The target is a PIN domain-containing protein from Acidobacteriota.

Target sequence: MRTLAFWDTSALVPLCVRQGATPRAIALHKIHDAAVWWAAPVEIASALARLVRMKQLDSSDWSKARKLAKRLADSWSVIQPSNALRAKATQLVERYDLRAADSFQLAAALEWCEDAPQGRVFLTTDRKLREAALLSGFDAKPL

Starting nanobody binder, numbered sequentially along the chain: QVQLQESGGGLVQPGGSLRLSCAASGTDFILDTMGWYRQAPGKERELVASIDHFDDTEYAESVEGRFTISRDNVKNTLYLQMNSLKPEDTAMYYCRDEVDDSWGQGTQVTVSS

Folding the sequences together gives this model.
Amino acid sequence: MRTLAFWDTSALVPLCVRQGATPRAIALHKIHDAAVWWAAPVEIASALARLVRMKQLDSSDWSKARKLAKRLADSWSVIQPSNALRAKATQLVERYDLRAADSFQLAAALEWCEDAPQGRVFLTTDRKLREAALLSGFDAKPL
Amino acid sequence: QVQLQESGGGLVQPGGSLRLSCAASGTDFILDTMGWYRQAPGKERELVASIDHFDDTEYAESVEGRFTISRDNVKNTLYLQMNSLKPEDTAMYYCRDEVDDSWGQGTQVTVSS
Repeated sequence: MRTLAFWDTSALVPLCVRQGATPRAIALHKIHDAAVWWAAPVEIASALARLVRMKQLDSSDWSKARKLAKRLADSWSVIQPSNALRAKATQLVERYDLRAADSFQLAAALEWCEDAPQGRVFLTTDRKLREAALLSGFDAKPL
Repeated sequence: QVQLQESGGGLVQPGGSLRLSCAASGTDFILDTMGWYRQAPGKERELVASIDHFDDTEYAESVEGRFTISRDNVKNTLYLQMNSLKPEDTAMYYCRDEVDDSWGQGTQVTVSS
């Protein structure tokens, strides 16, 4: 049986666009179903648009990446926003000096595991977010 | 576990065309590299074409320019368009999921005048 893991947006993008982390992300996706933050589709769209602006993704590959992201999303467990989650994200911003987007990711992961992160997998390519996830008690695997 | 079923083989004259299909079931292959292989009697199975999930393709030299691999992630189906067929293309054609190392049962392609 595949286990559920929390996937930060930076861990999802390599599934849709060829990047250095792509082989590892594919391997992890074979063994971990995805729990994701509610805003993940918007964050993926933002990351793809940035790659196009930086000339790292052409219009054809952009179209393919959007379709692939939409198809992958059919299987996601989406953590919904709430006032409690937002309050948690505010605390995490201050505790770990995170960007707001990263604090929402970690807050969503903590909501997903009901504040019991031990043995729960957290996936991100962001070093600072990974360290915060480790300190929060997650099994934060590198990508 | 992906289960693969090929179709579209048959008898065709030299210079003709066929389109092979490979329907996947059991799970989808959306992130998998997929390939078409062929085996003529008395020969080893050989790669004909492969396609990864970014749609990057690779072809055997003997078929390049004549064959086109493609995929439809909505229908979970892999295709091989075979044009300008030659007698040496006669073989059993197999679909493979390179990630799961899963094989279909094969579909026979026979090119003869």

Every structure and effect described here comes from computational prediction, and none has been measured.

## Candidate 1: D52K

Is binding to the target preserved in the D52K variant?

Prediction: No, it is greatly reduced.

Binder D52, in CDR2, forms a salt bridge with R18 on a target loop. With lysine there, the binder has no reliable placement on the target. Putting a long, positive side chain opposite an arginine plausibly turns attraction into repulsion. The starting design remains the incumbent.

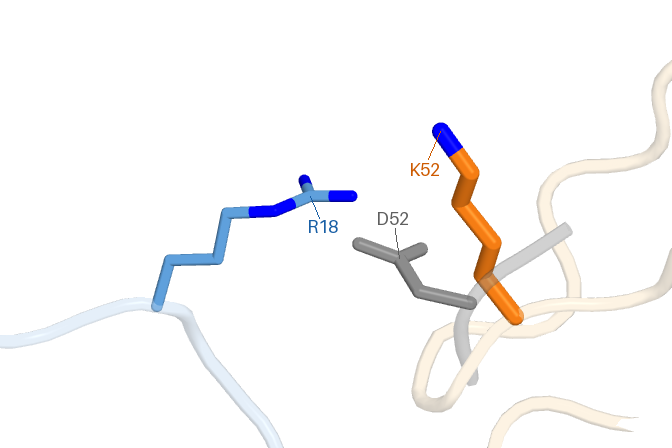
D52K beside target R18, with the old side chain in gray, the new one in orange and target residues in blue. Each close-up shows one of several predicted models, with close polar atoms joined by dashes; the description keeps to bonds found in a majority of the models.

## Candidate 2: L31R

Does L31R make a better binder than the incumbent?

Prediction: No, a poorer one.

In CDR1, binder L31 nestles against the target's helical residues L15, H29 and L72. Arginine trades all three for L68, and the binder's neighboring I30 loses touch with target R71. This largely greasy patch seems a poor home for a charged group.

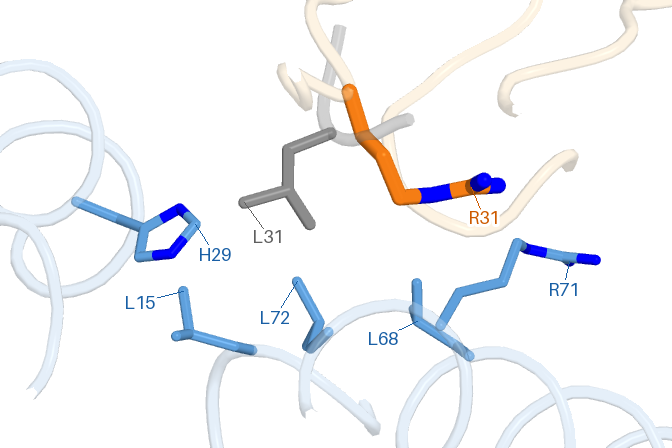
L31R with target L15, H29, L68, R71 and L72.

## Candidate 3: D32W

Is binding better after D32W, or not?

Prediction: Not better. It is worse.

Binder D32, also in CDR1, pairs with the positive charge of target K30. Tryptophan gives that up and finds no lasting partner. The large ring may be hard to accommodate, though this candidate alone cannot separate added bulk from lost charge.

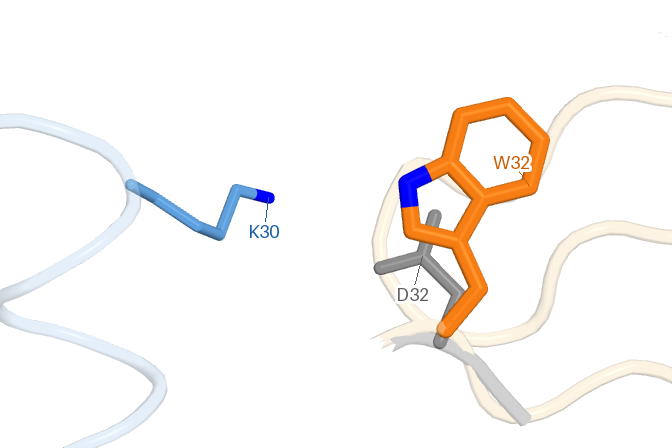
D32W next to target K30.

## Candidate 4: H53D

Does binding go down after H53D?

Prediction: Yes, it goes down sharply.

Binder H53, in CDR2, hydrogen bonds to the backbone of target L15 and leans on I26. The aspartate variant yields no trustworthy pose. A negative charge is probably costly so close to nonpolar side chains, where it would give up water for little in return.

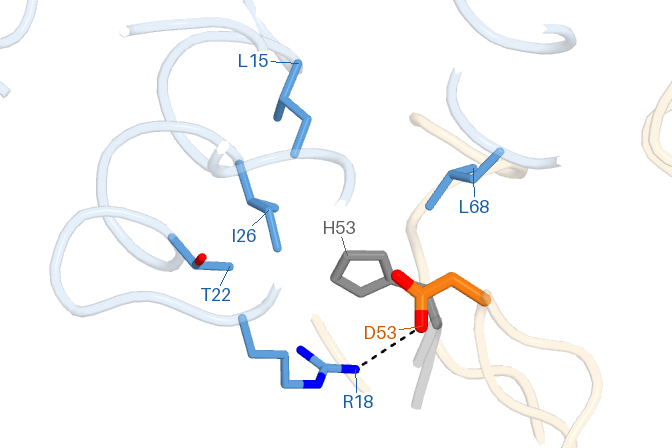
H53D amid target L15, R18, T22, I26 and L68.

## Candidate 5: D32G

What is the effect of D32G on binding?

Prediction: Neutral.

Glycine removes the binder's salt bridge from position 32 to target K30 and makes no consistent contact of its own. The bridge therefore looks dispensable, which suggests that tryptophan's trouble was its bulk. A tie leaves the incumbent in place, so D32 stays.

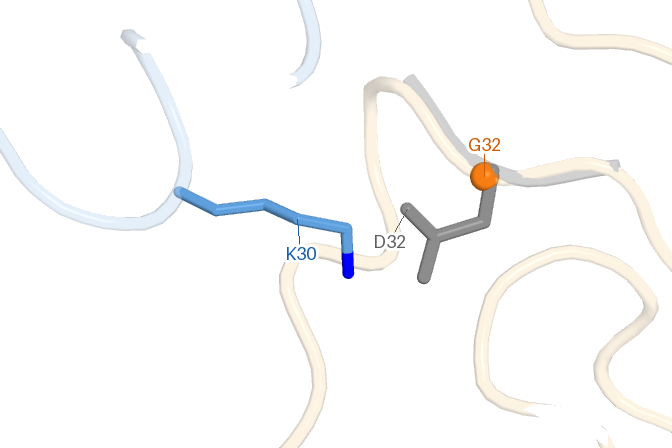
D32G alongside target K30.

## Candidate 6: L31P

Does L31P damage the interface?

Prediction: Yes, binding likely suffers badly.

The binder loses the leucine that fits against target L15, H29 and L72, and no dependable complex emerges. Proline is nonpolar, but it has little reach and restricts the backbone, so it may both vacate the patch and distort CDR1.

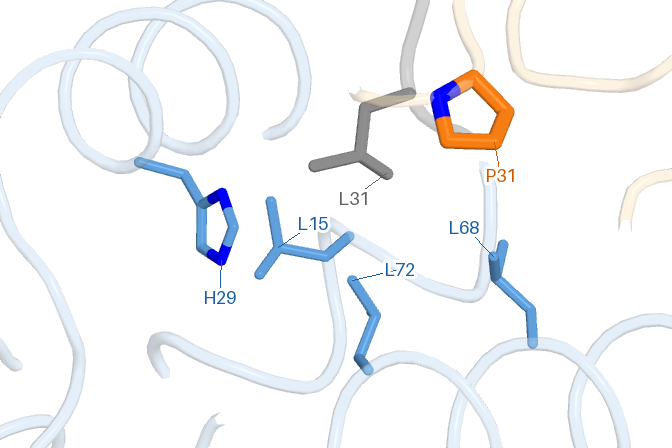
L31P overlaid on the earlier design's pose, with target L15, H29, L68 and L72.

## Candidate 7: L31R/D32H

Is binding preserved in the L31R/D32H variant?

Prediction: No, it is much reduced.

These changes replace both the leucine touching target L15, H29 and L72 and the aspartate paired with target K30, leaving the binder's position uncertain. The drop exceeds that for L31R alone, so histidine appears to add harm in this setting, although it is not tested by itself.

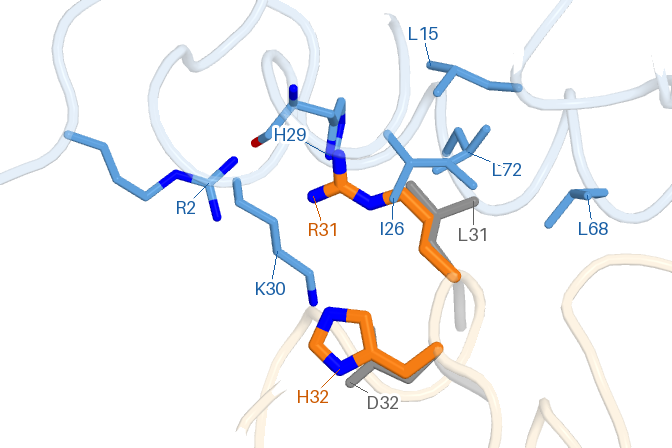
L31R/D32H superimposed on the earlier design's pose, with target R2, L15, I26, H29, K30, L68 and L72.

## Candidate 8: D52Y

Is the D52Y version a better binder than the incumbent?

Prediction: No, it is a far poorer one.

Tyrosine replaces the aspartate that pairs with target R18, and the binder no longer settles into a convincing pose. Since a neutral ring fares as badly as lysine, repulsion cannot be the whole story at this position. Both replacements are large, hinting that space is tight.

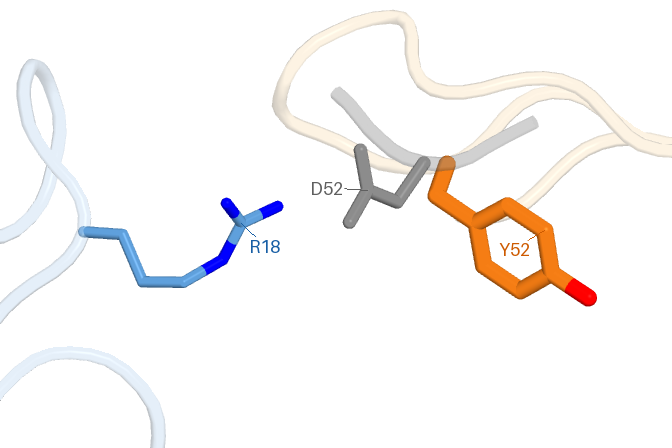
D52Y facing target R18.

## Candidate 9: F54W/V99D

Is binding better after F54W/V99D, or not?

Prediction: Not better. It falls.

In the incumbent, CDR2's F54 lies across target C16, V17, R18 and T22, while CDR3's V99 rests on target K30. Aspartate could in principle pair with that lysine, but the variant's pose is too uncertain to tell. The larger ring, the new charge or both could be responsible.

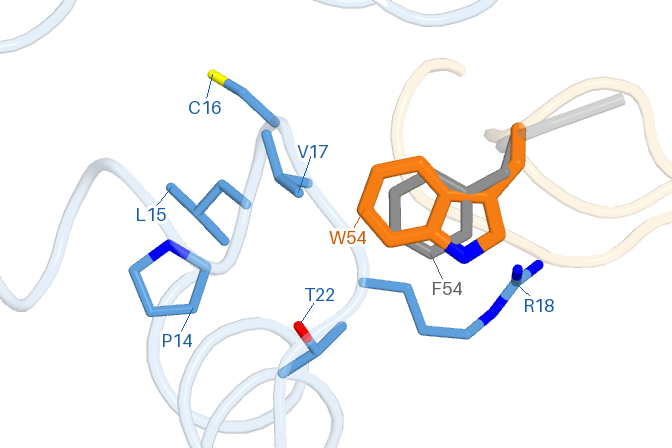
The F54W change with target P14, L15, C16, V17, R18 and T22.

## Candidate 10: I30S

Does binding go down after I30S?

Prediction: Yes, it goes down.

Binder I30, in CDR1, sits against L68, R71 and L72 along one target helix. With serine, the complex is poorly defined. A small polar side chain presumably cannot cover two leucines and an arginine's hydrocarbon stem as isoleucine does.

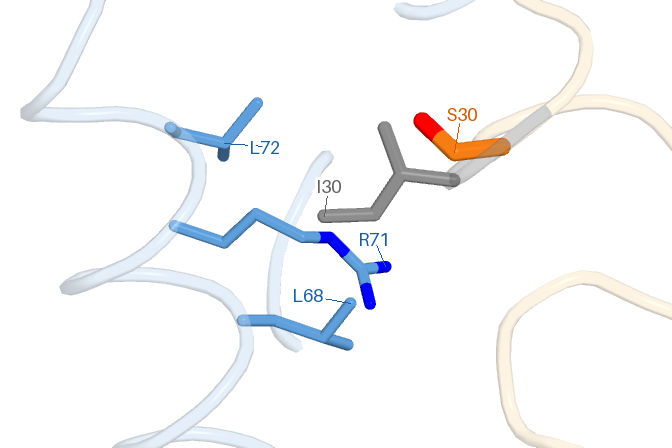
I30S against target L68, R71 and L72.

## Candidate 11: D52S/F54L

What does D52S/F54L do to binding?

Prediction: Nothing appreciable, so neutral.

Binder S52 only grazes target R18, where aspartate made a salt bridge. Binder L54 keeps the phenylalanine's contacts with target C16, V17 and R18 but loses T22. In this pairing, at least, neither the bridge nor the aromatic ring is essential, which fits the idea that position 52 needs a small residue. Neither change is kept.

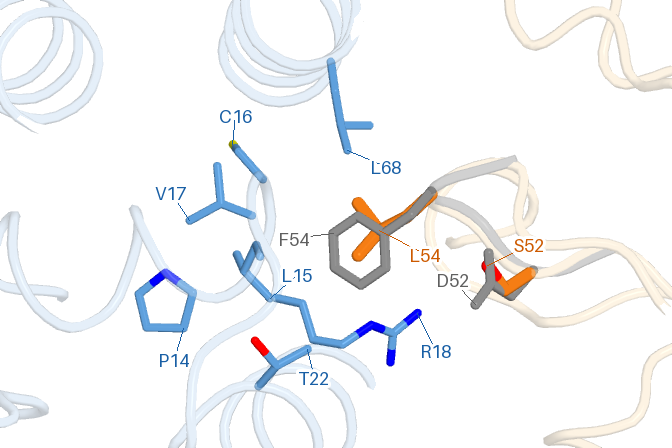
D52S/F54L with target P14, L15, C16, V17, R18, T22 and L68.

## Candidate 12: D55E

Does D55E damage the interface?

Prediction: No, it likely benefits binding.

Binder D55, in CDR2, rests against K64 on a target helix. Glutamate keeps the negative charge and adds one carbon of reach, yet it only brushes that lysine, so the contacts do not explain the gain. The D55E variant becomes the incumbent.

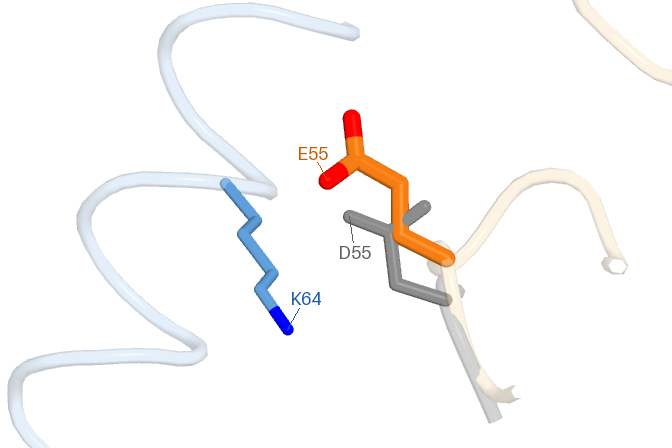
D55E near target K64.

## Candidate 13: H53S

Is binding preserved when H53S is added?

Prediction: Preserved and improved.

The binder gives up histidine's hydrogen bond to the target L15 backbone, and serine makes only glancing contact with target I26 and L68. Next door, however, binder F54 now reaches L68. A small, neutral residue may let CDR2 settle more snugly, without the charge that aspartate brought here. H53S joins D55E in the incumbent.

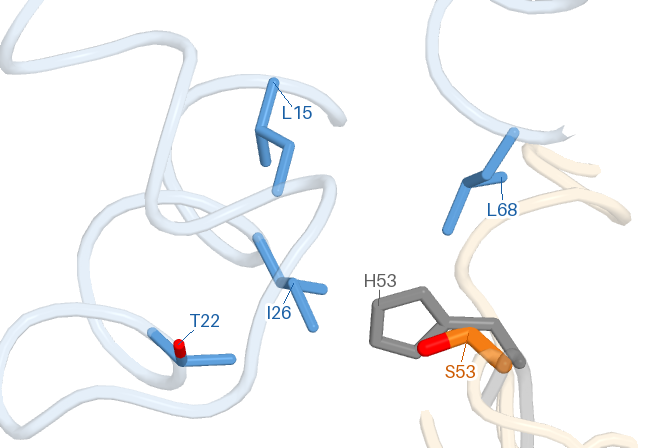
H53S among target L15, T22, I26 and L68.

## Candidate 14: D100I

Does D100I make a better binder than the incumbent?

Prediction: No, they are on par.

In the incumbent, CDR3's D100 forms a salt bridge with target K30. Isoleucine lies against that lysine instead, while binder D28 picks up a salt bridge to it. The swap of partners may explain why so little shifts. D100 is retained.

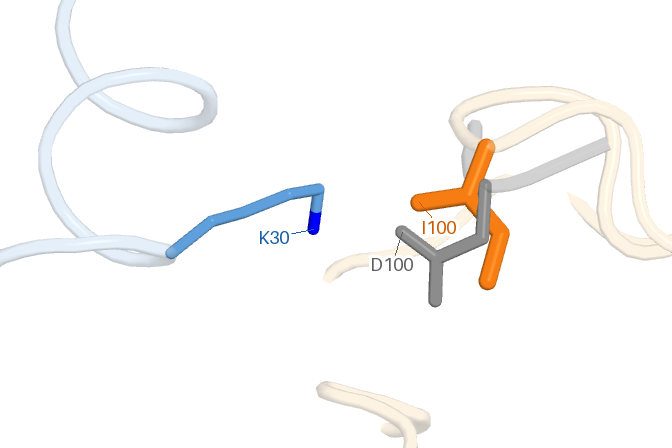
D100I beside target K30.

## Candidate 15: F54W

Is binding better after F54W on its own, or not?

Prediction: Not better. It weakens.

Binder F54 now touches target C16, V17, R18, T22 and L68. Tryptophan loses T22 but adds K64 and a hydrogen bond to the C16 backbone. New salt bridges also link binder D28 to target R2 and binder D56 to target K64. These additions do not account for the decline; perhaps the bigger ring fits awkwardly. Phenylalanine stays.

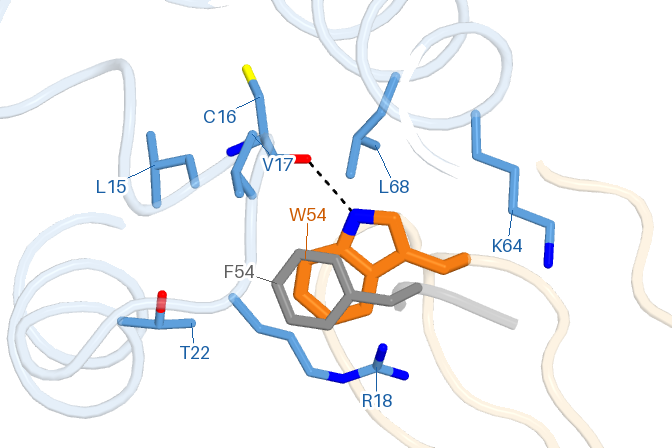
F54W with target L15, C16, V17, R18, T22, K64 and L68.

## Candidate 16: L31M/V99T

Does binding go down after L31M/V99T?

Prediction: No, it goes up instead.

By now, binder L31 contacts target L15, I26, H29 and L72. Flexible, nonpolar methionine keeps all four and adds L68, while binder T99 rests on target K30 as valine did. Elsewhere, binder D28 meets target K30 and binder F54 gains target L15, though binder D56 ends up near the like-charged target D61. Fuller coverage of the greasy patch may outweigh that repulsion, but neither change can be credited separately. Both are kept.

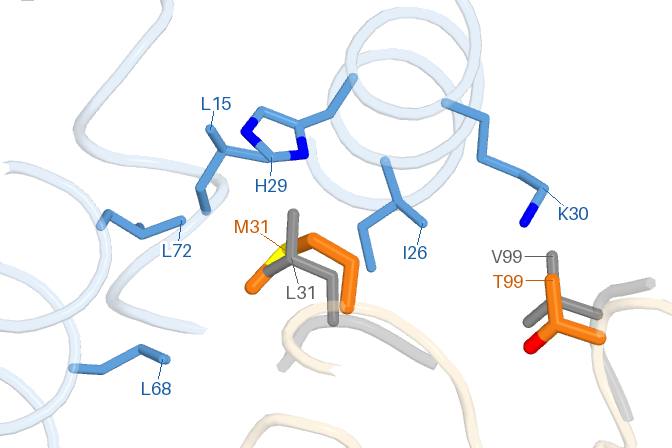
L31M/V99T with target L15, I26, H29, K30, L68 and L72.

## What this target wants

The best design overall carries L31M/H53S/D55E/V99T. It has a confidently modelled interface and is predicted to bind far better than the start.

Final sequence: QVQLQESGGGLVQPGGSLRLSCAASGTDFIMDTMGWYRQAPGKERELVASIDSFEDTEYAESVEGRFTISRDNVKNTLYLQMNSLKPEDTAMYYCRDETDDSWGQGTQVTVSS

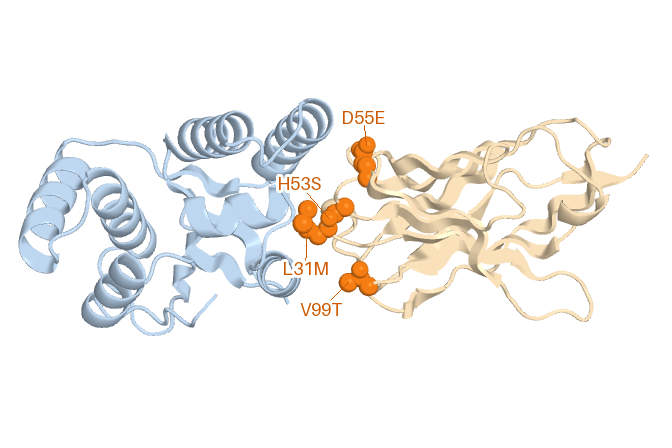
The whole final complex, with the target in pale blue, the binder in pale orange and side chains that differ from the start as orange spheres.

The predictions favor a nonpolar core built from binder positions 30, 31 and 54. Isoleucine at 30 covers target L68, R71 and L72. Methionine or leucine at 31 suits the patch around target L15, I26, H29 and L72. Phenylalanine at 54 spans target L15 through R18, T22 and L68, and leucine is tolerated there alongside D52S.

Near that core, they favor small side chains: aspartate or possibly serine at binder position 52, facing target R18, and neutral serine at 53. Glutamate is preferred to aspartate at 55, by target K64.

Acidic binder residues line the rim, with D52 and D56 pairing with target R18, and D32 and D100 with target K30. The bridges from 32 and 100 each look replaceable, so the predictions give more weight to fit than to any one of these charge pairs.

They advise against serine at binder position 30, arginine or proline at 31, bulky residues at 32 or 52, aspartate at 53 and tryptophan at 54.